# Designing a helical minibinder against a DUF4384 domain-containing protein

The site on this target sets a mixed problem. A greasy helix and a strand edge rich in methionine ask for hydrophobic side chains, while lysine and arginine residues around them ask for negative charge, and polar loops fill the gaps. A binder has to bury oily surface without stranding a charge, and place its acids where the basic residues can meet them. The target is the DUF4384 domain-containing protein from a Pyrinomonadaceae bacterium, and the binder is a 91-residue helical minibinder. All structures and all binding outcomes described here are computed; none has been measured.

Target sequence: MKKQALRIFTTVAFFAVLAAAPAYAQSGSRIVGRATIPFDFVIKNEKAASGQYTVERINSSSGTTVLLLRSADGRGIEMFMPMTVQAGESVDRGKLVFHRYGDQYFLYQIWQSGDQLGHELPKSRRERVLRQEVARAMSQHQKVTIALNR
Starting binder sequence: PSPIEEFAASLKEGYEEAKDDPEDKEDFLDEAFEKWYLFYVLFGPEVLSDESFEEFKKAARKLFDSEEDFEDFVEINYKAFLKARNKVLNQ

Here is the predicted structure of the unmutated complex.
């Protein structure tokens, strides 16, 4: 039986790229919010440690949303292009929504306070496998919400 | 290491996880497209030039012992690079 290995959310290759980048991005980023995440989790294809994080939005001329998740200690950085999703009603408080499978957590959505639009990440291959396993066992994954504060 | 060398190393990690499964390789193509576009966002339009792709190939050459894996990796990344360049041209 083969298991899909997850890459460690690290500062090695991508941190060096991001550290060199500000001169070319021209307008920088702004903080969307901060969160304390009390569990290890997966973002895209990377495992990230529990801890304090900022979510930032990179300014882009294309209208494409680009987000940055940065650990407060500066060691973990992930940059991604989420899909836009609509809430059924206005989001009163900012939040991160995770899918939980046992003790594995996958970042699913990011919502900013007062917004009607949110940001959703596609499922990683690891999550797709776990979702199929849960469906075969006739059980459900859980949703876990973490506050995203300004 | 230079930014292009770090970028190539990051993509190699994703390729190595994906190379033995066709469905995983399709996922890697999507990952590579996103990373090429983000590389453009961070460093500007020159990273999507033909010259930049040649520098990428030089960096990647150093990371692979297998000629077959290297050529497969480059082929997937060229598709991703062109997709990113087309996205930029259409914005």
């Amino acid at each position: 039986m083969k298991k899909q290995a997850l890459r460690i959310f690290t500062t090695v290759a991508f941190f060096a790229v991001l550290a060199a980048a500000p001169a070319y991005a021209q307008s920088g980023s702004r903080i969307v919010g901060r969160a304390t995440i009390p569990f290890d989790f997966v973002i895209k294809n990377e495992k990230a440690a529990s801890g304090q994080y900022t979510v930032e939005r990179i300014n882009s001329s294309s209208g494409t949303t680009v987000l940055l998740l940065r650990s407060a200690d500066g060691r973990g950085i992930e940059m991604f292009m989420p899909m836009t999703v609509q809430a059924g009603e206005s989001v009163d408080r900012g939040k991160l929504v995770f899918h939980r499978y046992g003790d594995q957590y996958f970042l699913y959505q990011i919502w900013q306070s007062g917004d009607q639009l949110g940001h959703e990440l596609p499922k990683s291959r690891r999550e797709r496998v776990l979702r199929q396993e849960v469906a075969r066992a006739m059980s459900q994954h859980q949703k876990v919400t973490i506050a995203l504060n300004r | 290491p230079s930014p292009i060398e770090e970028f190539a190393a990051s993509l190699k990690e994703g390729y190595e996880e994906a190379k033995d499964d066709p469905e995983d390789k399709e996922d890697f193509l999507d990952e590579a497209f996103e990373k090429w576009y983000l590389f453009y966002v961070l460093f500007g339009p020159e990273v999507l030039s033909d010259e930049s792709f040649e520098e990428f190939k030089k960096a990647a050459r150093k990371l692979f012992d297998s000629e077959e894996d290297f050529e497969d990796f480059v082929e997937i990344n060229y598709k991703a690079f062109l997709k990113a360049r087309n996205k930029v041209l259409n914005q």

In the starting model, helix 2 of the binder does most of the work. Binder L38 and L42 both touch target M79, with L38 also reaching V66 and M81. Binder E34 forms a salt bridge with target K44 and a hydrogen bond to the backbone of target M81. Binder D27 pairs with target R128. Helix 1 adds E17, which pairs with target R7. Each mutant below is compared with the template, meaning the best design so far.

1. The first mutant carries F7L/E13A/L38I on the starting design. It scores far above the template, and all three substitutions are carried forward. Binder F7 only grazes target V17, whereas L7 rests against target F14. A13 touches target R7, which E13 merely approaches. I38 keeps L38's contacts with target V66 and M79 and exchanges M81 for F80. The binder also moves slightly, bringing F33 onto target M81. Isoleucine is as greasy as leucine, which probably lets it suit the same hydrophobic patch, but the three effects cannot be separated.

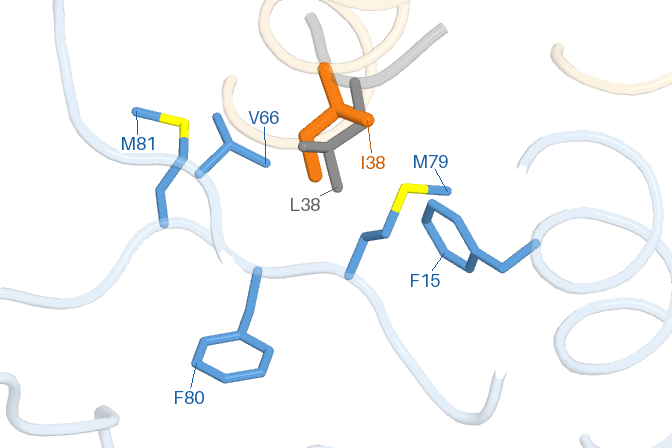
Binder L38I, with the old side chain gray, the new one orange and target residues F15, V66, M79, F80 and M81 blue. Only one of the repeated predictions is pictured each time, with dashes for its possible hydrogen bonds; the text follows the consensus of the predictions, so the two can differ.

2. The next mutant combines E6D/L7A/D24P. By the model it is far less likely to bind than the template, which stays unchanged. In the template, binder E6 and L7 both contact target F14, and D24 forms a salt bridge with target R125. D6 makes only slight contact with target A13 and V17, A7 touches nothing consistently, and P24 just brushes R125. Alanine's small side chain may offer too little greasy surface for F14, though any of the three changes could carry the loss.

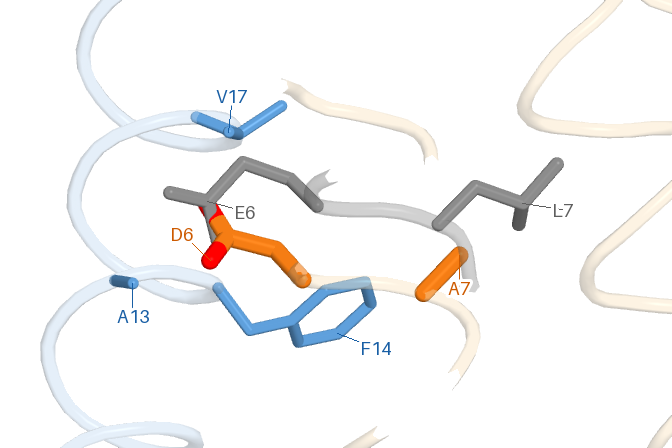
Binder E6D and L7A beside target A13, F14 and V17.

3. D24E/K35Q makes a gentler pair on paper. Even so, the mutant scores far below the template and is not kept. E24 preserves both the contact and the salt bridge that D24 has with target R125. K35 lies against target F15, while Q35 only skims target F14. Elsewhere binder Y37 leaves target V66 but gains a hydrogen bond to S62. These modest exchanges do not explain so large a drop.

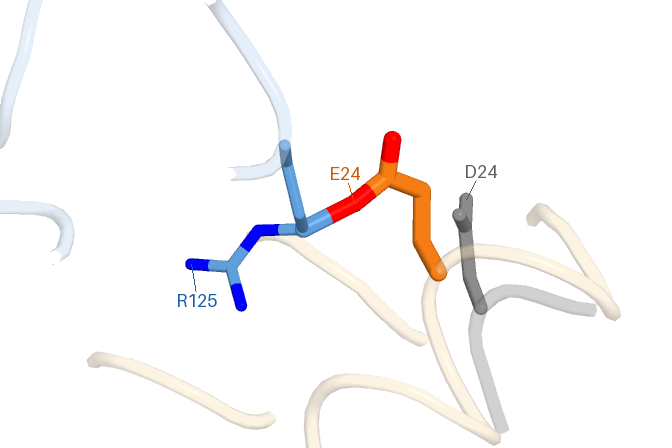
Binder D24E beside target R125.

4. In S10E/E16L/E34P, helix 1 changes twice and helix 2 once. The mutant falls far below the template in score, so the template stands. Binder E34 gives target K44 a salt bridge, bonds to the backbone of M81 and touches F80; P34 keeps only the contact with M81. E10 still meets target F14, as S10 does, but now sits near the like-charged target E46. L16 has no lasting contact. The likeliest cost is at position 34, since proline has no charge to offer K44, but the substitutions are not tested apart.

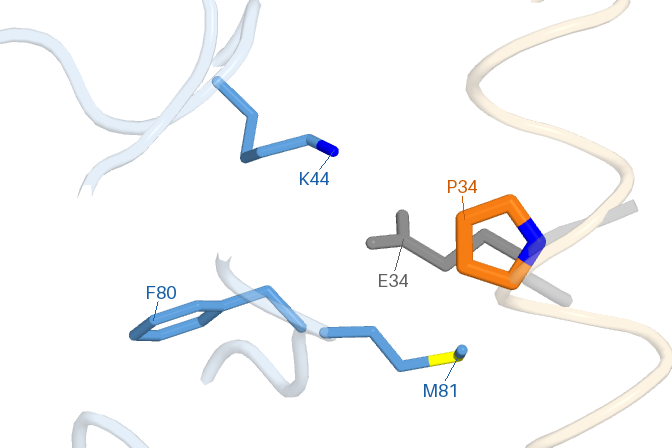
Binder E34P beside target K44, F80 and M81.

5. E6L/E17F/I38L returns position 38 to leucine and changes two acids on helix 1. This mutant is far less likely to bind, by the model, and the template is retained. The prediction gives no dependable placement for it, so only the old contacts can be read: E6 on target F14, E17 on K3 and R7 with a salt bridge to R7, and I38 on V66, M79 and F80. Phenylalanine cannot replace the negative charge facing those two basic residues, which is one plausible cost among three changes.

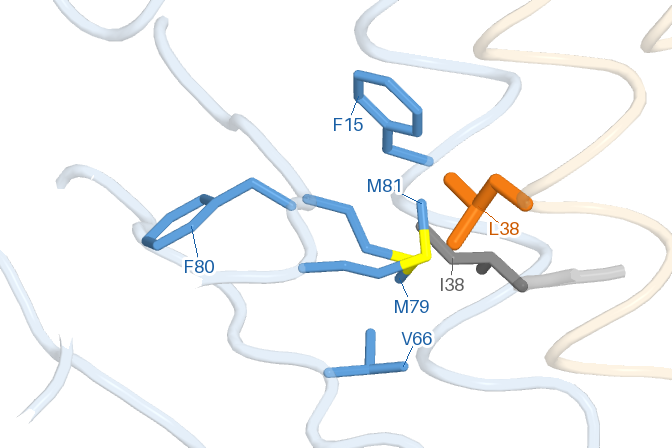
Binder I38L beside target F15, V66, M79, F80 and M81.

6. E31I/K35R/L42E alters three positions along helix 2. Its score is far below the template's, and none of it is carried forward. In the template, binder E31 pairs with target R7, K35 touches F15, and L42 sits against L18 and M79. No trustworthy arrangement emerges for the mutant. L42E puts a charge where the target is greasy, which probably hurts, although E31I also removes an acid that faces an arginine.

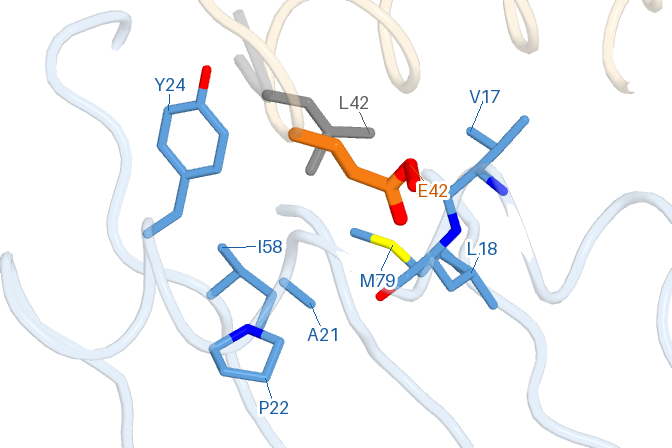
Binder L42E beside target V17, L18, A21, P22, Y24, I58 and M79.

7. P3A/E6I/K35D is the next combination. The mutant scores far below the template, which remains in place. Before the change, binder P3 lightly meets target F14, E6 rests on the same residue, and K35 contacts F15. The model cannot place the mutant reliably, so the new contacts are unknown. The old ones give no clear reason for the fall: isoleucine beside a phenylalanine would look reasonable on hydrophobicity alone.

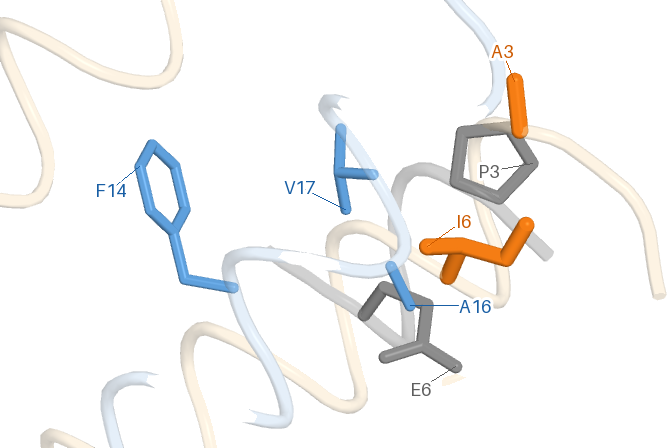
Binder E6I and P3A beside target F14, A16 and V17.

8. D24E/E34Y/K87Q comes next. Far less likely to bind than the template, by the model, this mutant is dropped. The template has D24 paired with target R125, E34 paired with K44 and bonded to the M81 backbone, and K87 against T64. The mutant's position on the target is too uncertain to interpret. Tyrosine is neutral at neutral pH, so losing the acid opposite K44 is a reasonable suspect, with the other two changes as possible contributors.

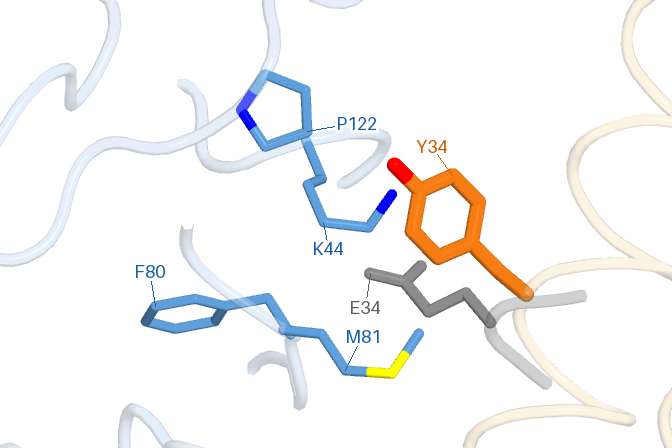
Binder E34Y beside target K44, F80, M81 and P122.

9. L7Y/A13Y/E34W brings in three large aromatic residues. The mutant drops far below the template in score, and the template does not change. Binder L7 contacts target F14, A13 contacts R7, and E34 holds K44 while also touching F80 and M81. What replaces these contacts is unclear, because the predicted placement is unreliable. Tryptophan adds bulk but no negative charge for K44, which may account for part of the loss.

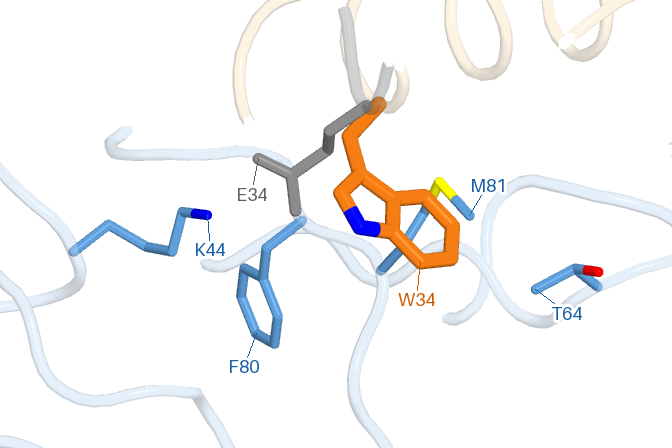
Binder E34W laid onto the earlier design's pose, beside target K44, T64, F80 and M81.

10. E17R/E34D reverses one charge and shortens another acid. It scores below the template, a plain loss rather than a large one, and is not adopted. R17 gives up E17's contacts with target K3 and R7, including the salt bridge; its backbone instead hydrogen-bonds to R125. D34 keeps the salt bridge to K44 and the contact with M81, but loses F80 and the bond to the M81 backbone. Aspartate is shorter than glutamate, which may explain the partial hold, while R17 adds positive charge to an already basic area.

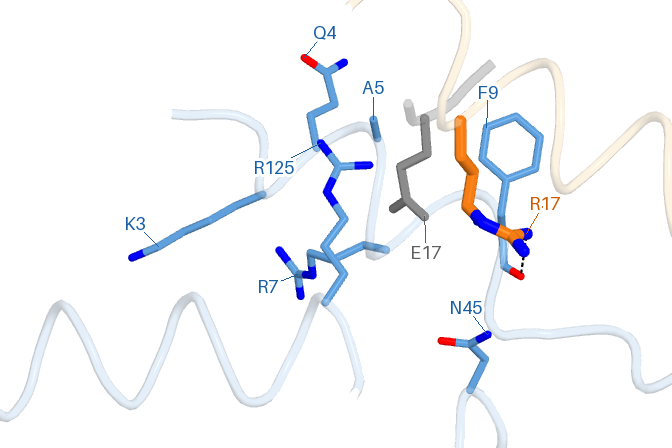
Binder E17R beside target K3, Q4, A5, R7, F9, N45 and R125.

11. The combination A9S/E17M/E34R changes helix 1 twice and helix 2 once. By the model this mutant is far less likely to bind than the template, which is kept. A9 makes only a faint contact with target T10, so the more substantial contacts at stake are E17 with K3 and R7, and E34 with K44, F80 and M81. The mutant has no reliable placement. R34 would set a positive charge near K44, a likely source of repulsion, but E17M is an equally open question.

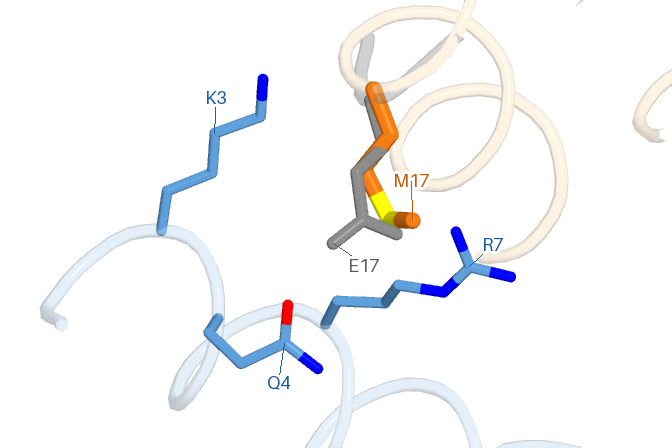
Binder E17M laid onto the earlier design's pose, beside target K3, Q4 and R7.

12. P3A/Q91M touches the two ends of the chain. The mutant scores below the template, again by a plain margin, and is set aside. A3 loses P3's faint contact with target F14; M91 lightly meets G63 where Q91 lightly meets T64. The clearer change is away from both sites: binder E17 and E31 each lose their salt bridge with target R7. Why the end substitutions have this effect is not evident from the contacts.

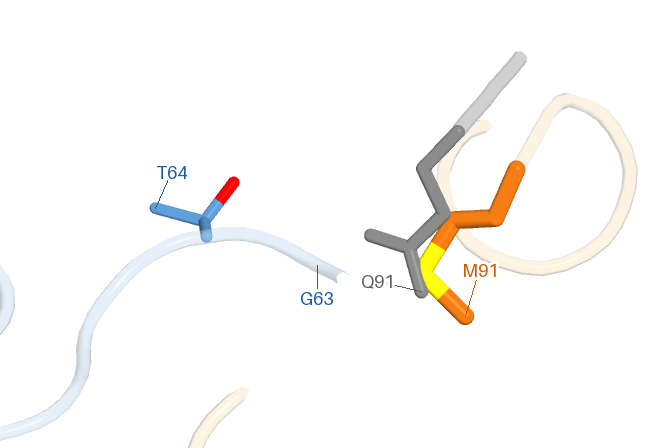
Binder Q91M beside target G63 and T64.

13. L7V/Y37T/I38M changes three residues that face greasy parts of the target. It ends far below the template in score, and the template carries on. V7 slips from target F14 to a slight contact with V17. Y37 spans T64, V66 and M81, but T37 keeps only M81. M38 retains V66, M79 and F80 and even adds M81. The contact loss at position 37 is the clearest, and fits threonine being much smaller than tyrosine, though L7V may contribute.

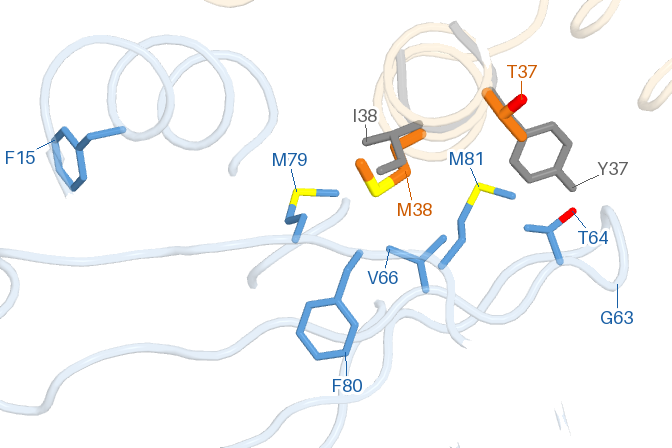
Binder I38M and Y37T beside target F15, G63, T64, V66, M79, F80 and M81.

14. In L7N/S10E/L42M, a polar residue, an acid and a methionine come in together. The mutant is far less likely to bind, by the model, and leaves the template as it is. N7 has no lasting contact in place of L7's hold on target F14, and E10 only grazes F14 and F15. M42 keeps M79 but trades L18 for A23. Asparagine's polarity suits a greasy neighbor poorly, a possible reason for the loss at position 7; the share of each substitution remains unknown.

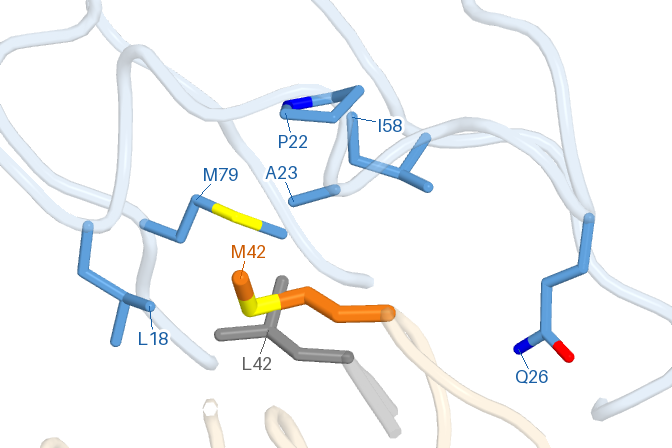
Binder L42M beside target L18, P22, A23, Q26, I58 and M79.

15. G14R/F33Y adds a long side chain on helix 1 and a hydroxyl on helix 2. This mutant scores above the template, a plain gain, and both substitutions become part of the new template. G14 only brushes target R7, whereas R14 contacts N45 and hydrogen-bonds to it. Y33 keeps F33's contact with M81. There are losses too: L7 leaves F14, and E17 and E31 no longer pair with R7. Arginine's reach and polarity probably help at N45, though F33Y may share the credit.

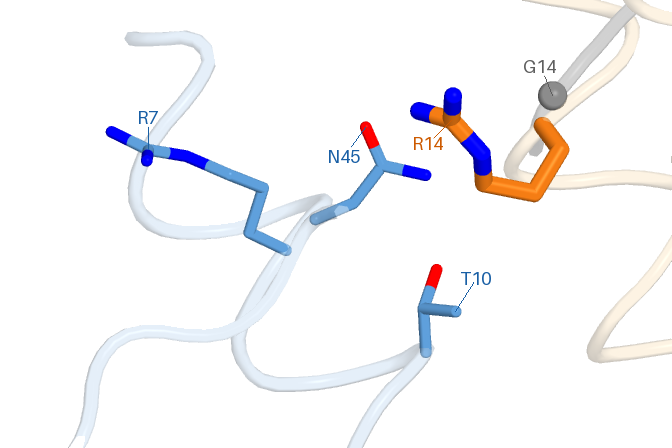
Binder G14R beside target R7, T10 and N45.

16. On this new template, the next mutant is L7F/D24K/F43R. It scores far below the template, so the substitutions are discarded. L7 now has no lasting contact, and F7 barely meets target A19. D24 pairs with both R125 and R128, while K24 contacts neither. F43 touches target Y24; R43 lies on A23 instead, in a different overall placement of the binder. A lysine facing two arginines is likely to be repelled, but F43R could matter as much.

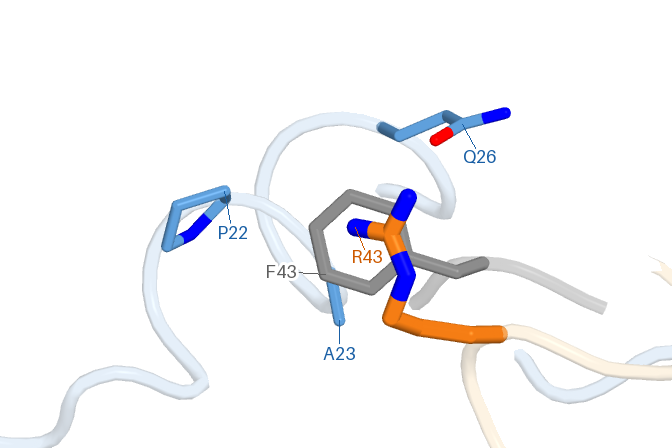
Binder F43R, with the old binder laid onto the new pose, beside target P22, A23 and Q26.

17. D21G/D24L removes two acids near the start of helix 2. The mutant scores level with the template, which is therefore retained. D21 has only a faint contact with target R125, and G21 has none. L24 still touches R125, but the salt bridges with R125 and R128 are gone. Leucine's greasy surface may offset part of the lost charge pairing, so the acid at position 24 does not look indispensable in this pair.

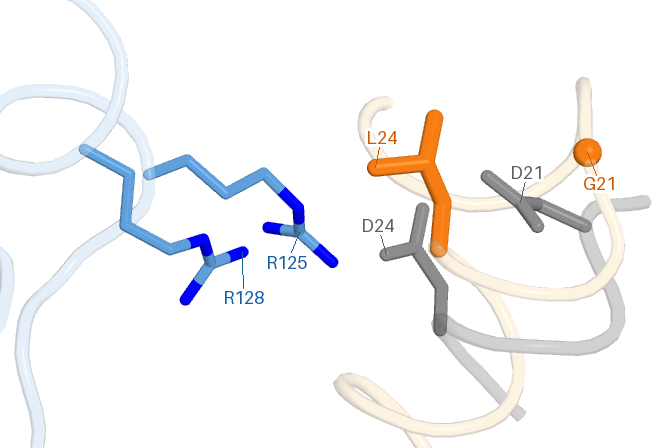
Binder D24L and D21G beside target R125 and R128.

18. E17A/I38L/F43K changes one position on helix 1 and two on helix 2. By the model it is far less likely to bind than the template, and nothing from it is kept. E17 already lacks a lasting contact here, so the contacts at risk are I38 with target V66, M79, F80 and M81, and F43 with Y24. The mutant cannot be placed dependably. Lysine replaces an aromatic surface with a charge beside Y24, a plausible cost, while I38L remains a second candidate.

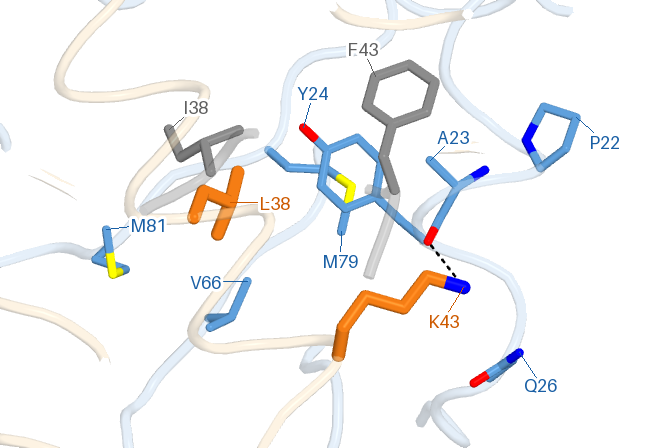
Binder I38L and F43K beside target P22, A23, Y24, Q26, V66, M79 and M81.

The best design overall is the template set by G14R/F33Y. It differs from the start by F7L, E13A, G14R, F33Y and L38I, and scores far above it.

Final binder sequence: PSPIEELAASLKARYEEAKDDPEDKEDFLDEAYEKWYIFYVLFGPEVLSDESFEEFKKAARKLFDSEEDFEDFVEINYKAFLKARNKVLNQ

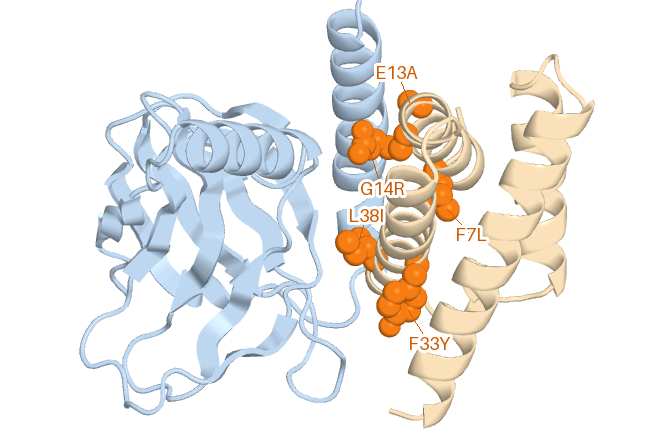
The whole final complex, with the target pale blue, the binder pale orange and the side chains that differ from the start shown as orange spheres.

What this target wants, as far as the predictions show, is a greasy ridge on helix 2 flanked by well-placed acids. Binder I38 is the center of that ridge, touching target V66, M79, F80 and M81. The predictions favor isoleucine here; leucine and methionine appear only in mutants that score far lower, always with other changes. L42, against M79, should stay hydrophobic: glutamate and even methionine come with large losses. Y37 favors a large aromatic side chain that spans T64, V66 and M81. F43 favors an aromatic beside Y24, and both basic replacements accompany large losses.

Binder E34 has the most consistent record. It answers K44 with charge and M81 with a hydrogen bond, and proline, tyrosine, tryptophan and arginine all appear in mutants far below the template. Aspartate, which keeps the charge, appears in a smaller loss. Position 24 is more forgiving: leucine with D21G is neutral, but lysine is best avoided near R125 and R128, and glutamate does poorly in both of its combinations for no visible reason. D27, never varied, keeps its salt bridge with R128.

On helix 1, R14 favors a long polar side chain that reaches N45. L7 and E17 are harder to read. Every replacement tried at either one accompanies a loss, yet the best design scores well without their earlier target contacts. Keeping both is the cautious choice. Above all, the predictions advise against putting charge into the greasy patch or positive charge beside the target's lysine and arginines. Since most substitutions are tested in company, these are leanings to check one change at a time.